Engineer: The target is a transcriptional regulator from Burkholderiaceae, possibly just one domain of it: MDHFAPIEKACVKAGGLSALARTLGVAPSTVHQWLTLDRPVPPRRCSAIERATDGEVSRKDLRPNDWAQYWPELDSARSPASPDDTQPPAGAPDNKESV

The starting design is an 86-residue minibinder: SMADQMERDFRQFLREFAAFVEEIDRSGAEEDPEVRRRYRRRFKYWLHRFTAALRAIEARGLEERFAPLAEEVYRLIDRLLRRLPN

This is the structural model for those sequences.
Amino acid sequence: MDHFAPIEKACVKAGGLSALARTLGVAPSTVHQWLTLDRPVPPRRCSAIERATDGEVSRKDLRPNDWAQYWPELDSARSPASPDDTQPPAGAPDNKESV
Amino acid sequence: SMADQMERDFRQFLREFAAFVEEIDRSGAEEDPEVRRRYRRRFKYWLHRFTAALRAIEARGLEERFAPLAEEVYRLIDRLLRRLPN
Repeated sequence: MDHFAPIEKACVKAGGLSALARTLGVAPSTVHQWLTLDRPVPPRRCSAIERATDGEVSRKDLRPNDWAQYWPELDSARSPASPDDTQPPAGAPDNKESV
Repeated sequence: SMADQMERDFRQFLREFAAFVEEIDRSGAEEDPEVRRRYRRRFKYWLHRFTAALRAIEARGLEERFAPLAEEVYRLIDRLLRRLPN
């Protein structure tokens, strides 16, 4: 299927594409663009979609390639708490020109 | 004019899509997974056509003119999604 399955599921759970759009306060064309993968779901919308679907569509589902950057607390495989000294925001040197 | 021709084409698309949704309503797809799978493949085709139409409308700045017709397509998509769960 050529459309984005998490958004299809969200539409069905919400009672339709237009119903999902109303719940989120966005235009129906915005949801359509997410459904056809014309635009990614913005991170700020993912939590609202998760709530609108009672958790059946998660933030991880909606951004499968980069969710850990936005919600590291969900990443049990990438951020195992090292109890070493519990804190160093290691890369503390702000040497990153790339955004 | 070009916008008038686009509107005639969009109204024809809307009639064809409405007929497809009505066909699904009569089909028993909610109760028969094989019927449902066949219709879901055809649903992909309709989404691609609608996406192309929306892009053409946007490229020409005609969103306001076509908003009511697009809304009818979204209502048909909603009916279709209810009939083709999964």

How does it sit on the target?

Analyst: Every structure and outcome here is computed, and none is measured. On binder helix 2, R40, K44 and R55 form salt bridges with the target's E8, D2 and D38, respectively. L47 lies against target H3 and L35, while F50, T51 and L54 gather around target H32. On helix 3, Y74 rests against target L17, P28, S29 and H32. Binder D78 touches target G16 and hydrogen-bonds to the backbone of L17 and S18 and to the S18 side chain.

Engineer: Trial 1 makes the substitution D78R in the binder. What happens?

Analyst: It comes out behind the start in the prediction, with no reliable pose. Aspartate's short carboxylate suits the backbone NH groups of target L17 and S18, at the beginning of a helix. Arginine is long, positive and a hydrogen-bond donor, so it probably cannot take that role.

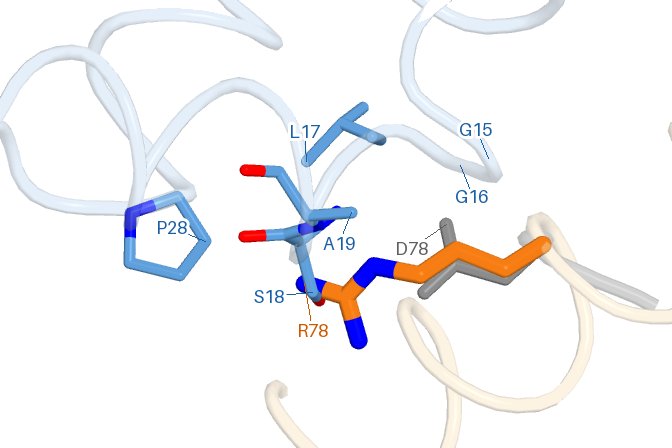
D78R laid onto the earlier pose near target G16, L17 and S18, with the old side chain gray, the new one orange and target residues blue. In every panel, a dashed line is a polar contact in that particular model; the description keeps to bonds found in a majority of the models.

Engineer: And D78Q, in trial 2?

Analyst: That also comes out behind, and its placement is uncertain. Glutamine can accept hydrogen bonds but is longer and neutral, which suggests that the site at target L17 and S18 prefers aspartate's charge, its reach, or both.

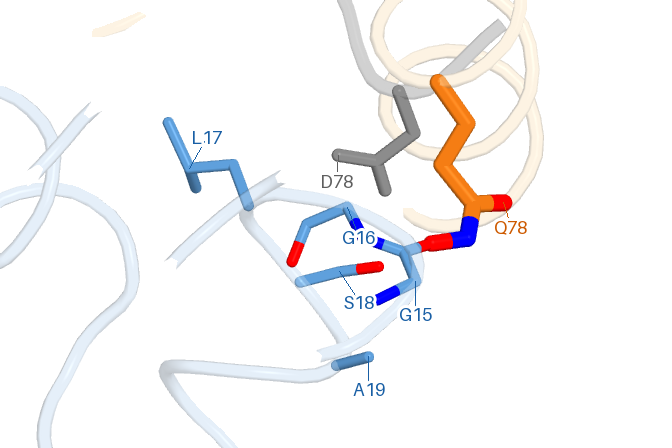
D78Q beside target G16, L17 and S18.

Engineer: Trial 3 combines T51E with D78R.

Analyst: The prediction puts the pair behind. Binder T51 had a hydrogen bond to target H32, and there is no dependable pose to show what glutamate does instead. D78R already loses alone, so the effect of T51E is unknown.

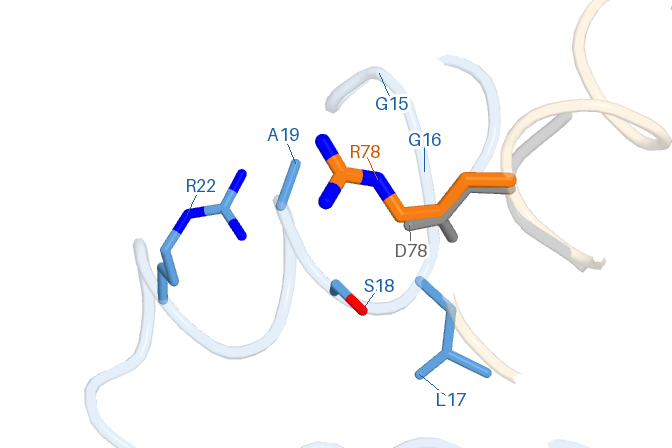
D78R overlaid on the earlier pose near target L17, S18 and R22.

Engineer: What about L54I in trial 4?

Analyst: It comes out about level, so the start stays the best design so far. Leucine lay against target H32, whereas isoleucine only grazes target S29. Elsewhere, binder L81 gains contact with target E8, and D78 loses its bond to the target's S18 backbone. These changes may offset each other, or simply matter little.

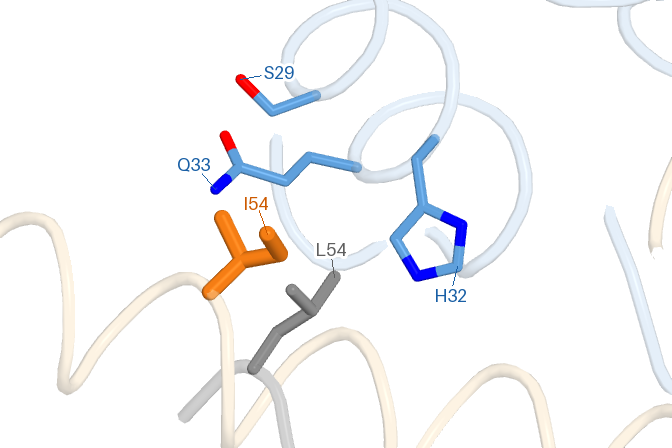
L54I with target S29, H32 and Q33.

Engineer: Trial 5 pairs Y74I with D78P.

Analyst: This variant falls behind in the prediction and cannot be placed with confidence. Isoleucine lacks the broad ring that spanned target L17, P28, S29 and H32. Proline removes aspartate's hydrogen bonds and may distort binder helix 3. Either could be responsible.

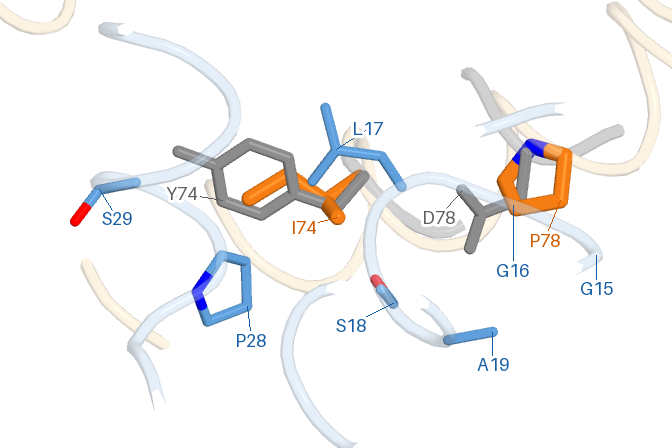
Y74I and D78P laid onto the earlier pose near target L17, S18, P28 and S29.

Engineer: How do L54H and I77L fare in trial 6?

Analyst: Together they come out behind. Binder L54 touched target H32, and I77 only brushed target L17. With the new pose uncertain, the contacts neither explain the loss nor separate the substitutions.

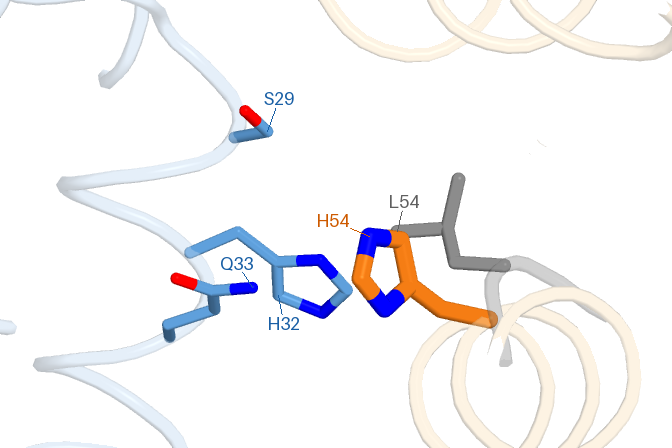
L54H near target S29, H32 and Q33.

Engineer: Trial 7 is R40K.

Analyst: Lysine comes out behind, with no settled pose. Arginine formed a salt bridge with target E8. Since lysine keeps the charge, the longer reach or forked hydrogen-bonding tip of arginine probably matters.

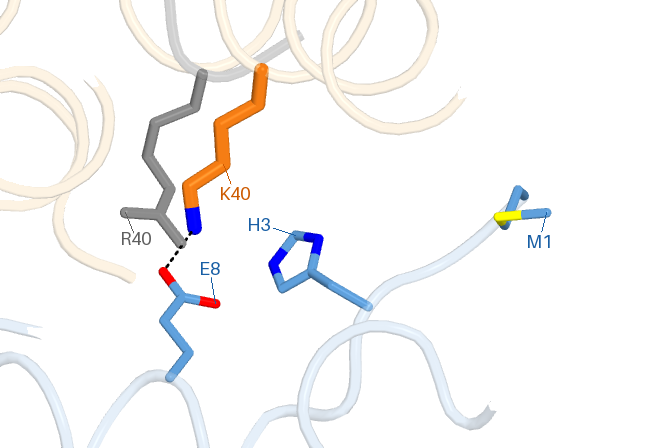
R40K with target M1, H3 and E8.

Engineer: What does L47Y do in trial 8?

Analyst: It puts the design behind in the prediction. Leucine fitted against target H3 and L35. The larger, rigid tyrosine may crowd that space, though no trustworthy pose confirms it.

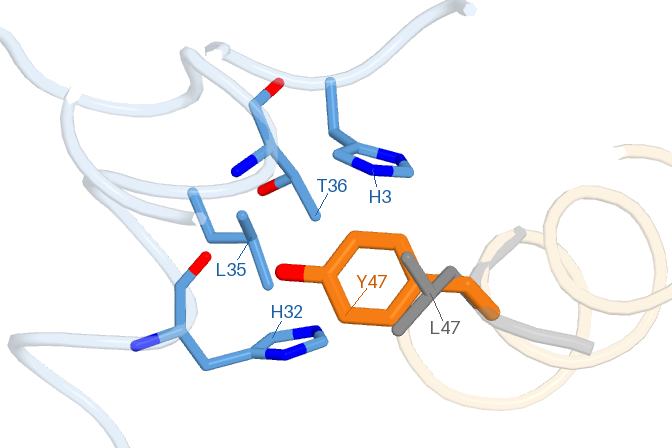
L47Y overlaid on the earlier pose among target H3, H32, L35 and T36.

Engineer: Trial 9 brings H48S together with D78R.

Analyst: They come out behind, without a clear placement. Binder H48 had no consistent target contact. Losing the aspartate's bonds to target L17 and S18 could account for the result, so it says little about H48S.

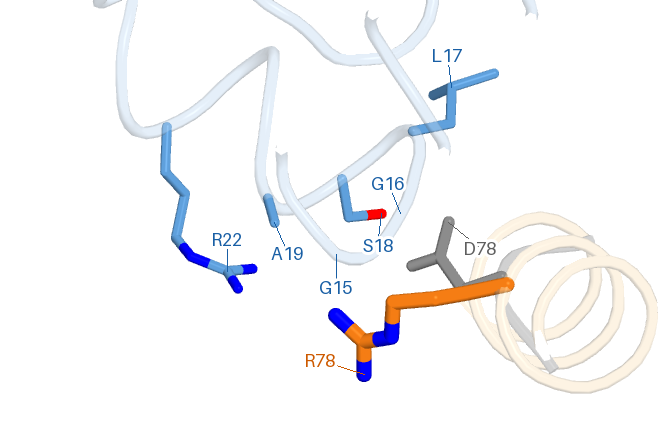
D78R set on the earlier pose beside target G16, L17, S18 and R22.

Engineer: And L81A in trial 10?

Analyst: Alanine lands behind in the prediction, and the pose is unresolved. Leucine only skimmed target E8, C11 and L17, but its bulk may still help cover that surface or support the binder's own packing.

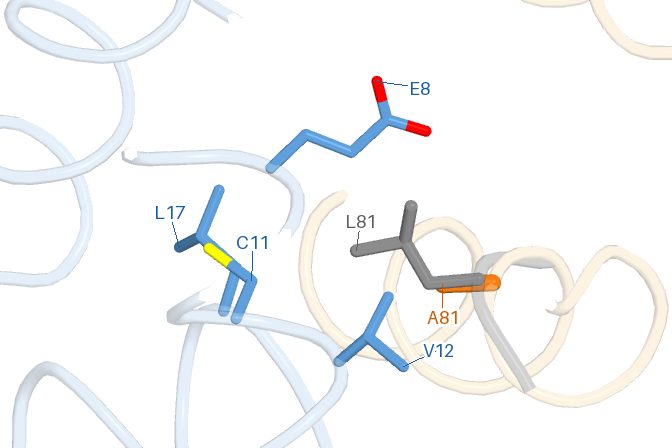
L81A laid onto the earlier pose near target E8, C11, V12 and L17.

Engineer: Trial 11 is E71P.

Analyst: It comes out behind, with no reliable pose. Binder E71 had no persistent contact with the target, so I suspect the backbone. Proline lacks the NH that a helix needs, and may disturb the stretch carrying binder Y74 and D78.

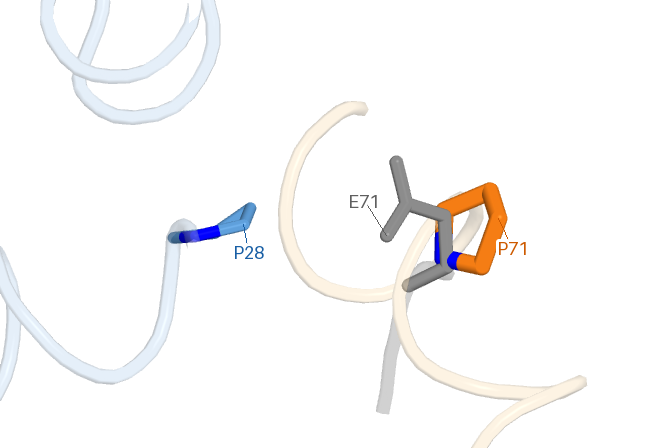
E71P overlaid on the earlier pose near target P28.

Engineer: What about L54N with L81V, in trial 12?

Analyst: The prediction places them behind the start. One leucine lay against target H32 and becomes polar, while the other lightly touched target E8, C11 and L17 and becomes shorter. Reduced hydrophobic surface is a plausible cause, but the pose is uncertain and neither change is isolated.

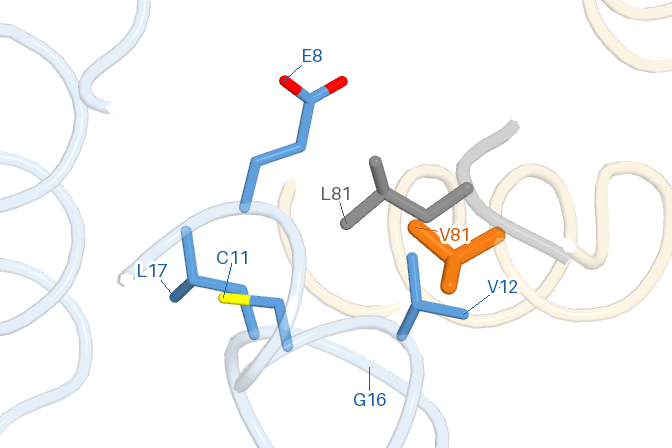
L81V beside target E8, C11, V12 and L17.

Engineer: Trial 13 is L47S.

Analyst: It comes out far ahead in the prediction and becomes the best design so far. Leucine lay against target H3 and L35. Serine stays against H3 and adds a hydrogen bond to it, although binder L54 loses contact with target H32. Taken with the tyrosine result, this suggests that a small polar side chain suits the histidine better than bulk does.

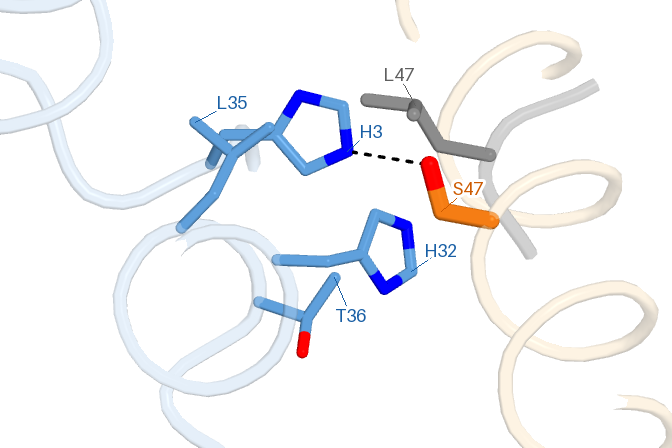
L47S among target H3, H32, L35 and T36.

Engineer: With S47 carried forward, trial 14 adds L81K.

Analyst: That comes out far behind the best design so far. In the S47 design, L81 rests against target E8. Lysine might seem a natural partner for that glutamate, but the variant has no dependable pose. The position probably needs nonpolar packing against the glutamate's carbon chain and its surroundings.

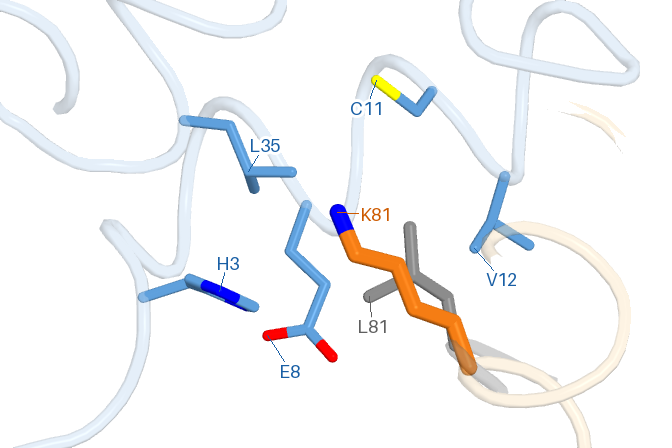
L81K laid onto the earlier pose near target E8, C11, V12 and L35.

Engineer: Trial 15 combines F43Y and T51E.

Analyst: The pair falls far behind in the prediction. Tyrosine keeps phenylalanine's contact with target H3 and adds a hydrogen bond, and binder L81 also reaches H3, but S47 loses both its bond and its packing there. Meanwhile, where T51 touched target D38, glutamate puts negative charge beside negative charge. Competition for H3, repulsion, or both could explain the loss.

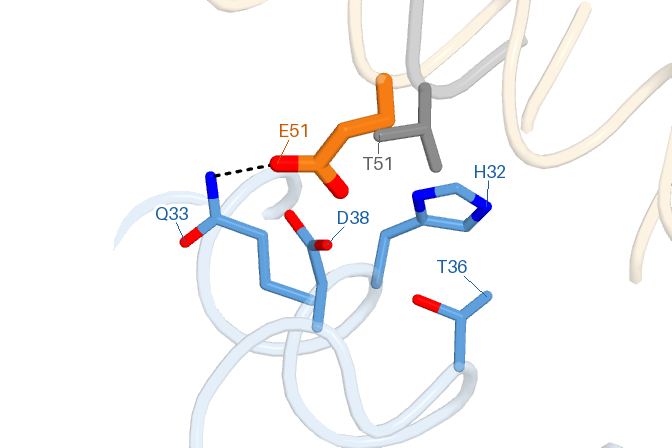
T51E with target H32, T36 and D38.

Engineer: How does S47R fare in trial 16?

Analyst: Arginine comes out behind serine. It spreads over target D2, H3 and T36 but gives up the hydrogen bond to H3, and binder Y74 loses its bond to the target's S29 backbone. Touching more of the target apparently does not make up for serine's compact fit.

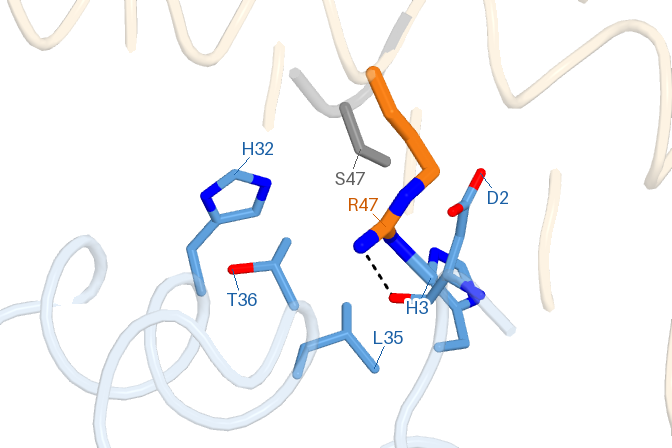
S47R near target D2, H3 and T36.

Engineer: Trial 17 is K44M.

Analyst: The prediction puts it far ahead, so M44 joins S47 in the best design so far. In the S47 design, lysine lay against target M1, without the salt bridge to D2 seen at the start. Methionine lies along target M1, D2 and H3. Binder S47 also gains a backbone hydrogen bond with target H32, and L54 regains contact with that histidine. A flexible nonpolar chain probably settles here more easily than a charge with no firm partner.

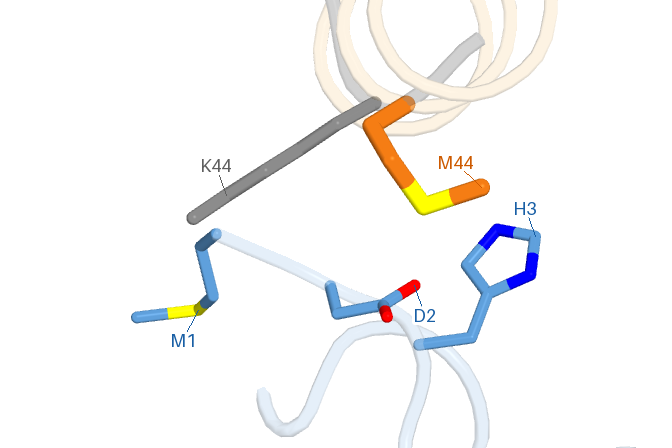
K44M beside target M1, D2 and H3.

Engineer: Trial 18 makes M44N and N86K.

Analyst: They come out behind. Asparagine at 44 touches target D2 and H3 and hydrogen-bonds to D2, but lacks methionine's contact with M1. At the binder's end, N86 grazed target D2, A5 and E8, and lysine just brushes H3 and E8. Lost nonpolar packing may outweigh the new bond, though N86K could also contribute.

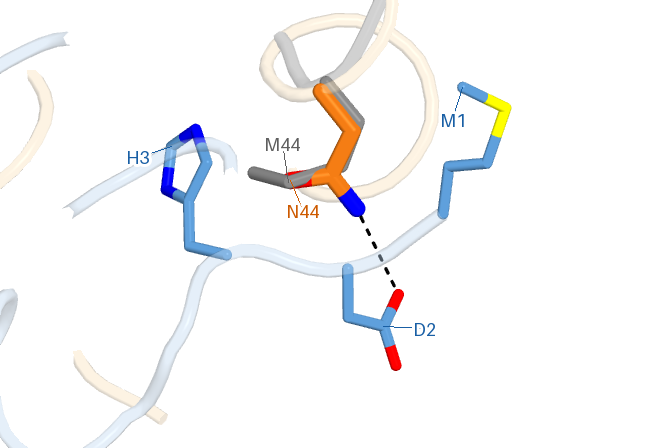
M44N beside target M1, D2 and H3.

Engineer: What about L80V with L81I, in trial 19?

Analyst: This pair comes out ahead in the prediction, and both are kept. Position 80 has no lasting target contact before or after. Isoleucine at 81 keeps leucine's contact with target E8 and also reaches L35. Binder R40, M44 and Y74 gain packing against target D2, T36 and H32, respectively. In exchange, target H32 loses the backbone hydrogen bond with binder S47 and the bond from T51, and binder H48 leaves target M1. The interface seems to resettle, and neither substitution can take the credit alone.

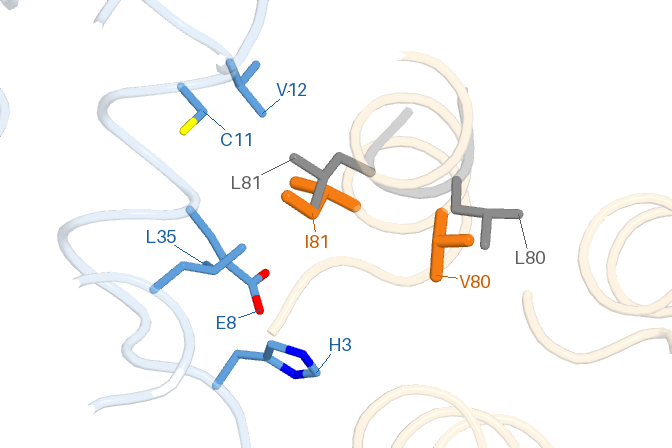
L81I and L80V with target H3, E8, C11, V12 and L35.

Engineer: Which design is best overall?

Analyst: The one carrying K44M, L47S, L80V and L81I, which comes out far ahead of the start and has a confidently predicted interface: SMADQMERDFRQFLREFAAFVEEIDRSGAEEDPEVRRRYRRRFMYWSHRFTAALRAIEARGLEERFAPLAEEVYRLIDRVIRRLPN

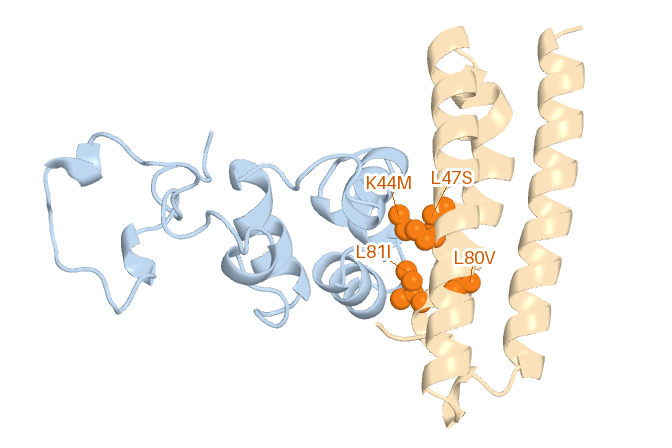
The whole final complex, with the target pale blue, the binder pale orange and side chains that differ from the start as orange spheres.

Engineer: So what does this target want from a binder?

Analyst: Around target D2 and H3, the predictions favor a small hydrogen-bonding serine at binder position 47 and a flexible nonpolar methionine at 44. They favor arginine at 40, bridging to target D2 and E8, and aspartate at 78, facing the target's L17 backbone. Position 81 does best with a sizeable aliphatic side chain against target E8 and L35.

In the final model, the binder's aromatic side chains cover more of the surface: F43 meets target H3, F50 meets H32, and Y74 spans L17, P28 and H32. Binder R55 pairs with target D38, while E71 and N86 hydrogen-bond to target S18 and the H3 backbone, respectively. These roles rest mainly on modelled contacts.

The predictions disfavor tyrosine or arginine at 47, lysine at 40, alanine or lysine at 81, and the replacements tried for aspartate at 78. They also argue against proline within helix 3 and, less certainly, a negative charge at 51 beside target D38.